Scientist: This site on a DUF3240 domain-containing protein from Helicobacter is mostly helical, with acidic and basic side chains crowded around a few hydrophobic ones. How does an antibody Fv match such mixed chemistry?

The target is: MCVFEIYADIRLKDAIVDMLLERRLNDFFYFVCDKYASRTLLQTSREQVSGRKEYGVFRLFVDYDSADELSRAIYEEYEREGVRCYMLEGVKEVP

The starting Fv is: VH: QVQLQQWGAGLLKPSETLSLTCAVYGGFFDFQIWSWIRQPPGKGLEWIGEINQEGDTNYNPSLKSRVTMSVDTSKNQFSLKVSSVTAADTAVYFCARPFGRHRGMSVWGKGTTVTVSS VL: QSVLTQPPSASGTPGQRVSISCSGSSSNIGGNYVWWYQQLPGTAPKLLIFFNDLQPSGVPDRFSGSKSGTSASLAISGLRSEDEADYYCAAGDSSLNRAVFGTGTKVTVL

Structure prediction before any mutation:
Amino acid sequence: MCVFEIYADIRLKDAIVDMLLERRLNDFFYFVCDKYASRTLLQTSREQVSGRKEYGVFRLFVDYDSADELSRAIYEEYEREGVRCYMLEGVKEVP
Amino acid sequence: QVQLQQWGAGLLKPSETLSLTCAVYGGFFDFQIWSWIRQPPGKGLEWIGEINQEGDTNYNPSLKSRVTMSVDTSKNQFSLKVSSVTAADTAVYFCARPFGRHRGMSVWGKGTTVTVSS
Amino acid sequence: QSVLTQPPSASGTPGQRVSISCSGSSSNIGGNYVWWYQQLPGTAPKLLIFFNDLQPSGVPDRFSGSKSGTSASLAISGLRSEDEADYYCAAGDSSLNRAVFGTGTKVTVL
Repeated sequence: MCVFEIYADIRLKDAIVDMLLERRLNDFFYFVCDKYASRTLLQTSREQVSGRKEYGVFRLFVDYDSADELSRAIYEEYEREGVRCYMLEGVKEVP
Repeated sequence: QVQLQQWGAGLLKPSETLSLTCAVYGGFFDFQIWSWIRQPPGKGLEWIGEINQEGDTNYNPSLKSRVTMSVDTSKNQFSLKVSSVTAADTAVYFCARPFGRHRGMSVWGKGTTVTVSS
Repeated sequence: QSVLTQPPSASGTPGQRVSISCSGSSSNIGGNYVWWYQQLPGTAPKLLIFFNDLQPSGVPDRFSGSKSGTSASLAISGLRSEDEADYYCAAGDSSLNRAVFGTGTKVTVL
């Protein structure tokens, strides 16, 4: 079991939810955060003044095969949109 | 939670142009394909067309010559125009949020009744 | 065939199971996901089943969907008077590059 995290611009929230639901991944957490990045990633005057962009993170607890398959799907669909995925291995759910 | 609010003129004369607008609340406009569907009285659903945030459109071929859709991304709105209306265009018109390119509709507007009188 | 075919009506008594068929082709149901909508009189369609067999939040589990080949089915178990409505299937059509809808089924609770 692993923790799989998807980091994406907040505007992608609904599209990524649709992708997860299509893949029968209907048990996940979503939380909003600020990404601090270079000016080339900021699109609004407010973002450029603060040096941050609104992001969201999907956190899933899945097996390795599901995580690997999902990472490929995210890359194929959203690599141009700057979506990043991270995996923490060796996770155990405590009953 | 995504909500759709739609508006436009409900009573038209033949040859006029139908114009409807749909606003998206509680969700994100980008990376979706937004749709218009109509339902004549007592009849089934007819897909009219779809549009994305870039303004790329795809129309039902039977209506394509008379249909124009547009977007205003600054307002999270998309619009439908149907030119040269006739009594056959009398219907309830719905905007809808599909699941991307799968073309299943996840959220529907409440509908706008459009009547074309003689 | 661009239109999905449904029986025009179905009926049952409270507590019974009602099934609604949806017949299509390889370009729509055969290769694409199936969606089901409930339309109460005078209202907009409401999503009932998505991606063949998934239920959105707030839809009772007595509504279930299935797909086999070029056909799909909606089942309503434990039929209730509030289930009296029109039901539509839908799918994307790869050949037509658009959404296609079923002909609709009026469910009557006796």

Colleague: All structures and binding outcomes here come from computation, not from measurement. Numbering runs sequentially along each chain. Initially, CDR-H1 meets target I10 through D14 and E81, CDR-H3 meets target D18 and E22, and VL covers target L21, E22 and R24. Each variant is compared with the parent, the best design so far.

Scientist: Would VH F31M strengthen the grip on the target?

Colleague: No, it weakens the predicted grip. In CDR-H1, VH F31 rests against target L12 and E81. Methionine is hydrophobic too, but flexible and without a flat ring, and the variant has no reliable pose.

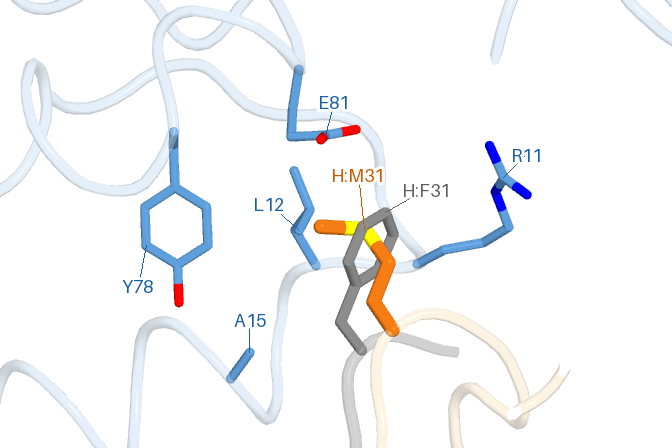
VH F31M is overlaid on the parent's pose, with the old side chain gray, the new one orange, and target R11, L12, A15, Y78 and E81 blue. In every panel, a dashed line is a polar contact in that particular model; some don't hold up in repeat predictions, and the text doesn't count them.

Scientist: Does VH F31L compromise binding relative to the parent?

Colleague: Yes, it is predicted to. Leucine also leaves the pose uncertain. Since two nonaromatic replacements fall short, the patch at target L12 and E81 may need the ring's breadth as well as its hydrophobicity.

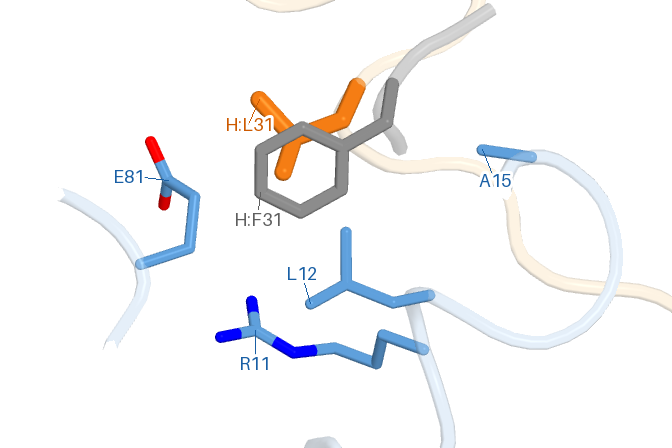
VH F31L is overlaid on the parent's pose beside target R11, L12, A15 and E81.

Scientist: Characterise the effect of VH D30S.

Colleague: Unfavourable: computed binding suffers. VH D30, also in CDR-H1, forms a salt bridge with target R11. Serine is polar but cannot supply the opposing charge, which probably explains why no convincing pose emerges.

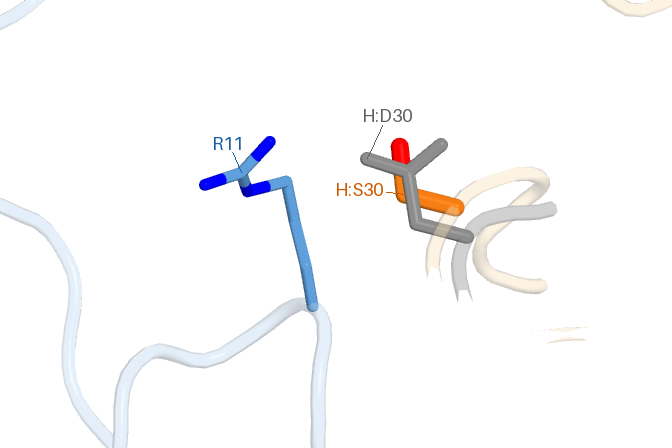
VH D30S is laid onto the parent's pose near target R11.

Scientist: Does VH F28E weaken binding?

Colleague: No, it greatly strengthens predicted binding, and this variant becomes the parent. The CDR-H1 phenylalanine lies against target I10, R11 and K13. Glutamate instead lies against target R11 and D14, keeping the backbone hydrogen bond to D14. An acid plausibly suits the nearby basic residues better than a ring does, although it makes no modelled salt bridge.

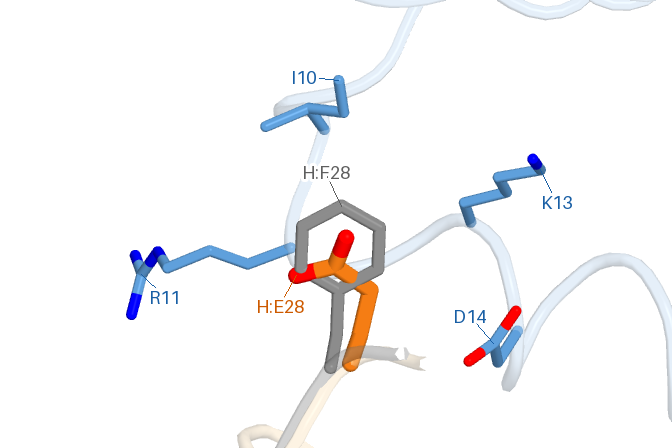
VH F28E is shown with target I10, R11, K13 and D14.

Scientist: Where does VH R97G stand relative to this parent?

Colleague: Far behind in predicted binding. VH R97, in CDR-H3, pairs its positive charge with target D18. Glycine removes that salt bridge and may loosen the loop, and the Fv cannot be placed with confidence.

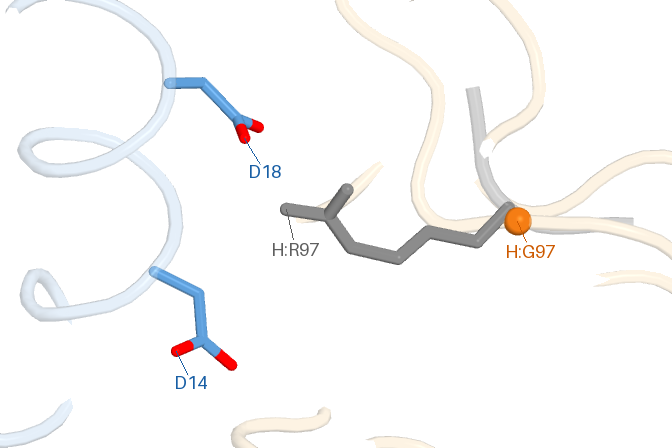
VH R97G is overlaid on the parent's pose with target D14 and D18.

Scientist: Would VH Q32K strengthen the grip?

Colleague: No, the modelled grip is much weaker. VH Q32, in CDR-H1, only grazes target D14, A15 and D18. Lysine might seem suited to two acids, yet it yields no dependable pose. Those light contacts don't explain so large a loss.

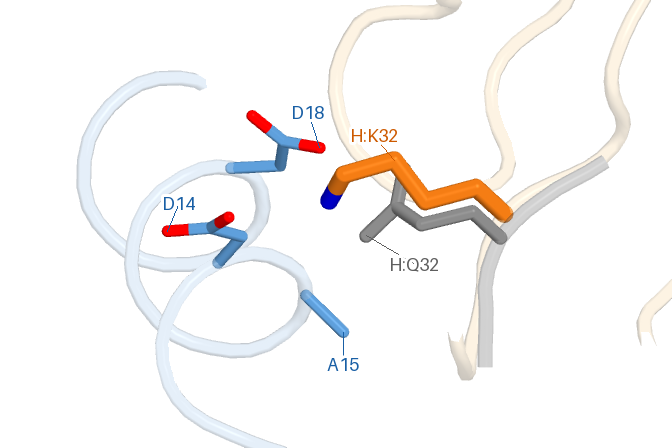
VH Q32K is laid onto the parent's pose beside target D14, A15 and D18.

Scientist: Does VH D30I compromise binding?

Colleague: Yes, severely, by prediction. In this parent, VH D30 both presses against target R11 and forms a salt bridge with it. With isoleucine, the pose is unresolved. A polar and a hydrophobic replacement both lose ground, pointing to the missing charge as the likely cause.

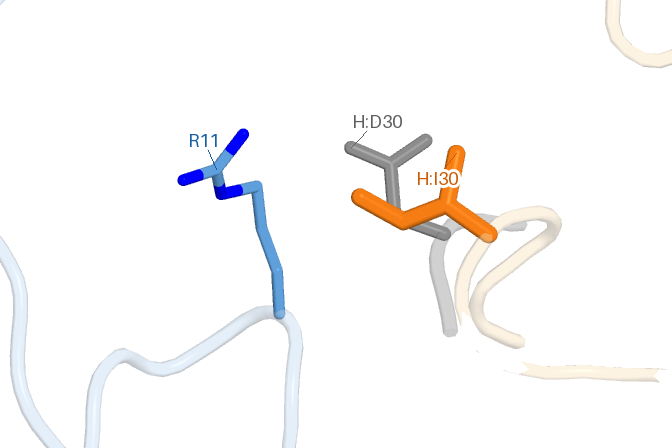
VH D30I is shown with target R11.

Scientist: How would you characterise VL L54D?

Colleague: Strongly unfavourable for expected binding. VL L54, in CDR-L2, leans on R24 in a target loop, while the aspartate variant finds no clear pose. VL D53 already pairs with that arginine, so a second acid may repel its neighbour while giving up nonpolar contact.

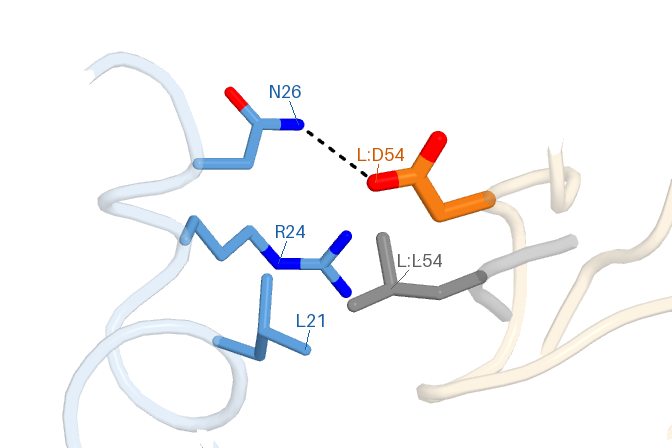
VL L54D is shown with target L21, R24 and N26.

Scientist: Does VH R101N weaken binding?

Colleague: Yes, predicted binding falls sharply. In the parent, VH R101 reaches from CDR-H3 to form a salt bridge with target E77. Asparagine is shorter and neutral, so it presumably cannot replace that link, and the pose becomes doubtful.

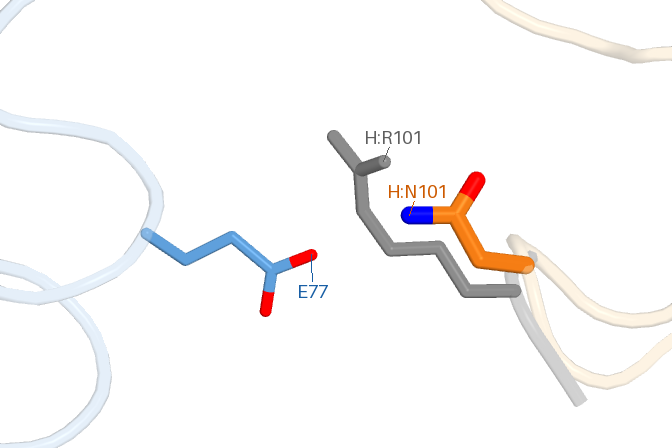
VH R101N is shown with target E77.

Scientist: Where does VH R101G stand against the parent?

Colleague: Far behind in the predictions, again without a trustworthy pose. Glycine could add flexibility, but the simpler inference covers both mutations: neither offers target E77 a long, positively charged partner.

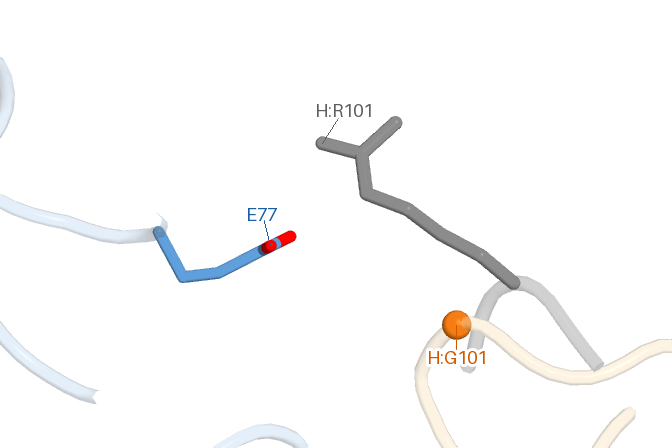
VH R101G is overlaid on the parent's pose near target E77.

Scientist: Would VH H102V tighten the grip?

Colleague: No, it is expected to loosen it greatly. VH H102, in CDR-H3, sits against target E22 and hydrogen bonds to it. Valine's side chain cannot make that bond, which may be why the variant lacks a reliable placement.

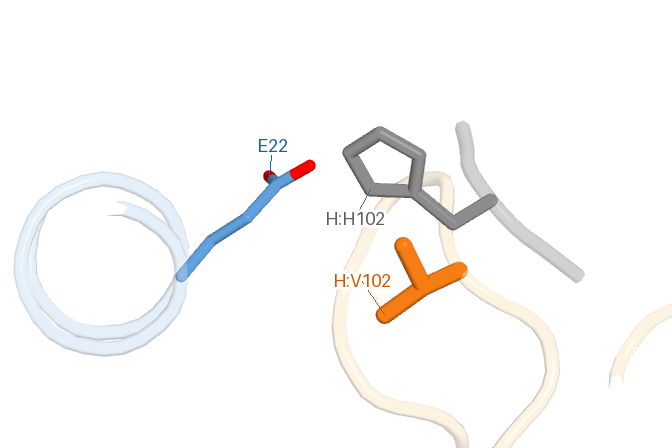
VH H102V is shown with target E22.

Scientist: Does VH R97I compromise binding?

Colleague: Yes, computed binding is far poorer, and the pose is uncertain. Isoleucine supplies bulk that glycine lacks, yet it too forfeits the salt bridge to target D18. Filling the space is apparently no substitute for arginine's charge and reach.

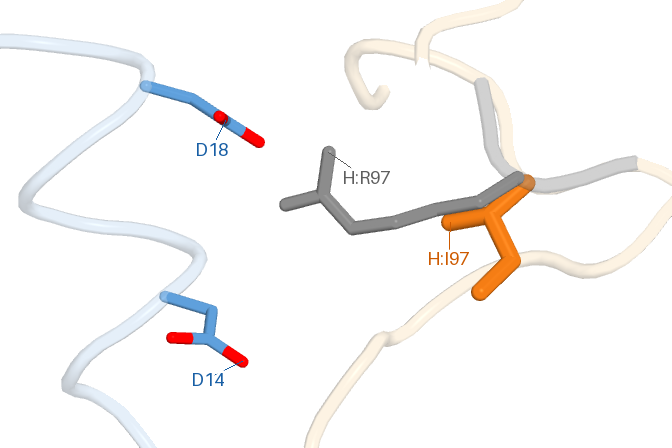
VH R97I is laid onto the parent's pose with target D14 and D18.

Scientist: Characterise the effect of VL F51L.

Colleague: Favourable: predicted binding improves, and the mutation joins VH F28E in the parent. The CDR-L2 phenylalanine contacts target L21 and E22, with a backbone hydrogen bond to target R24. Leucine retains only the E22 contact. Nearby, VL F50 loses touch with target L21, while VH F99 gains contact with target L21 and E22. The smaller side chain may let CDR-H3 settle closer to the helix.

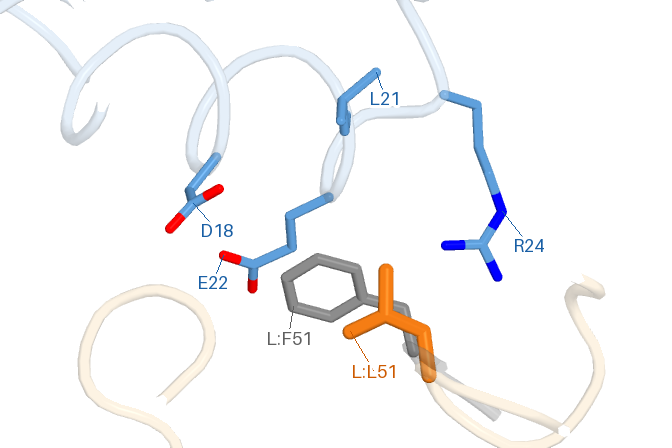
VL F51L is shown with target D18, L21, E22 and R24.

Scientist: Does VH F31I weaken binding?

Colleague: Yes, the predicted loss is large. VH F31 now touches target R11, L12 and E81, whereas isoleucine reaches only L12. The pose shifts, VH E28 and VH D30 both stop packing against target R11, and VH E28 loses its backbone hydrogen bond to target D14. Together with methionine and leucine, this suggests that the ring helps seat the surrounding loop.

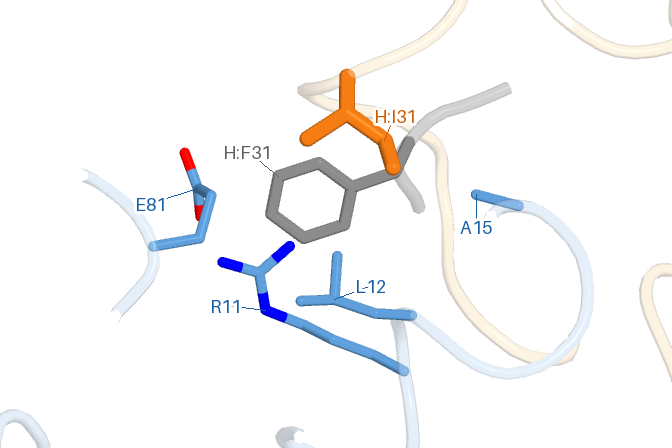
VH F31I is shown with target R11, L12, A15 and E81.

Scientist: Where does VL L54I stand relative to the parent?

Colleague: About level in predicted binding, so the parent keeps leucine. Both isomers rest against target R24. Given the aspartate result, nonpolar contact seems to matter more here than where the side chain branches.

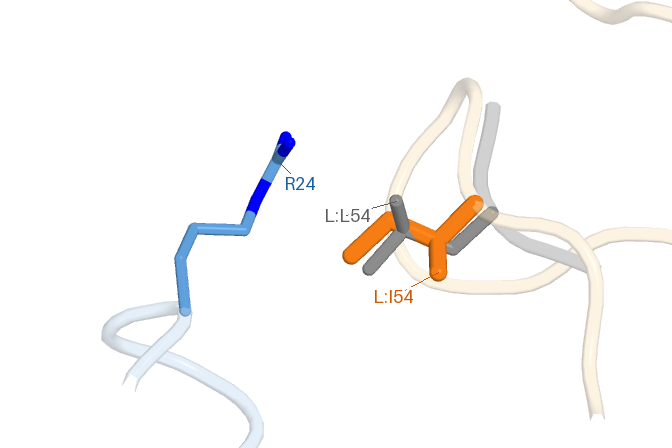
VL L54I is shown with target R24.

Scientist: Would VH P98V strengthen the grip?

Colleague: Yes, it strengthens modelled binding and is carried forward. Proline and valine alike only brush target D18 from CDR-H3, and VH F99 loses its contact with target E22, so the contacts don't account for the gain. Releasing proline's backbone constraint might help the loop fit.

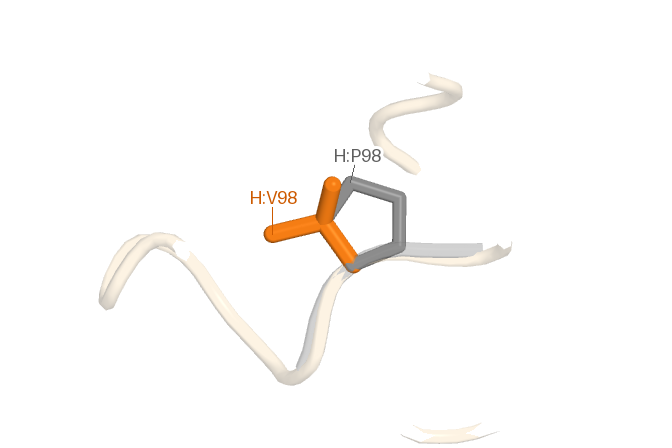
VH P98V is shown with no target residue close enough to be drawn.

Scientist: Which design is best overall?

Colleague: The one combining VH F28E/P98V with VL F51L. Its predicted binding is far better than the starting design's, with moderate confidence in the modelled interface.

Its sequence is: VH: QVQLQQWGAGLLKPSETLSLTCAVYGGEFDFQIWSWIRQPPGKGLEWIGEINQEGDTNYNPSLKSRVTMSVDTSKNQFSLKVSSVTAADTAVYFCARVFGRHRGMSVWGKGTTVTVSS VL: QSVLTQPPSASGTPGQRVSISCSGSSSNIGGNYVWWYQQLPGTAPKLLIFLNDLQPSGVPDRFSGSKSGTSASLAISGLRSEDEADYYCAAGDSSLNRAVFGTGTKVTVL

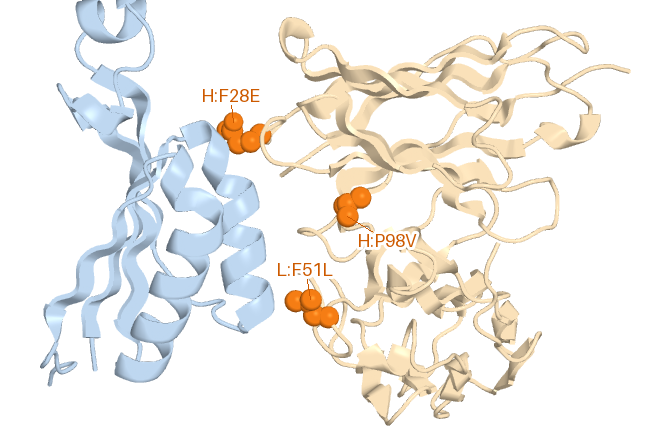
The whole final complex shows the target in pale blue and the binder in pale orange, with the side chains of VH F28E/P98V and VL F51L as orange spheres.

Scientist: What does this target want from a binder?

Colleague: The predictions favor matched charges across the site: an acid at VH 30 for target R11, and arginines at VH 97 and VH 101 for target D18 and E77. They also favor phenylalanine at VH 31 against target R11, L12 and E81, a hydrogen-bonding histidine at VH 102 for target E22, and leucine or isoleucine at VL 54 against target R24.

Other modelled contacts are untested by mutation. VL D53 forms a salt bridge with target R24, VL Y33 hydrogen bonds to target E22, and the VH G100 backbone to target D18. VH F99 and VL F50 cover target L21.

Rings are not preferred everywhere. The predictions favor glutamate at VH 28 and leucine at VL 51, whose backbone hydrogen bond to target R24 is back in the final design. They also prefer valine to proline at VH 98. They argue against neutralising the tested salt bridges, replacing the rings at VH 31 or VH 102 with aliphatic side chains, and placing lysine at VH 32 or aspartate at VL 54 merely because an opposite charge lies nearby.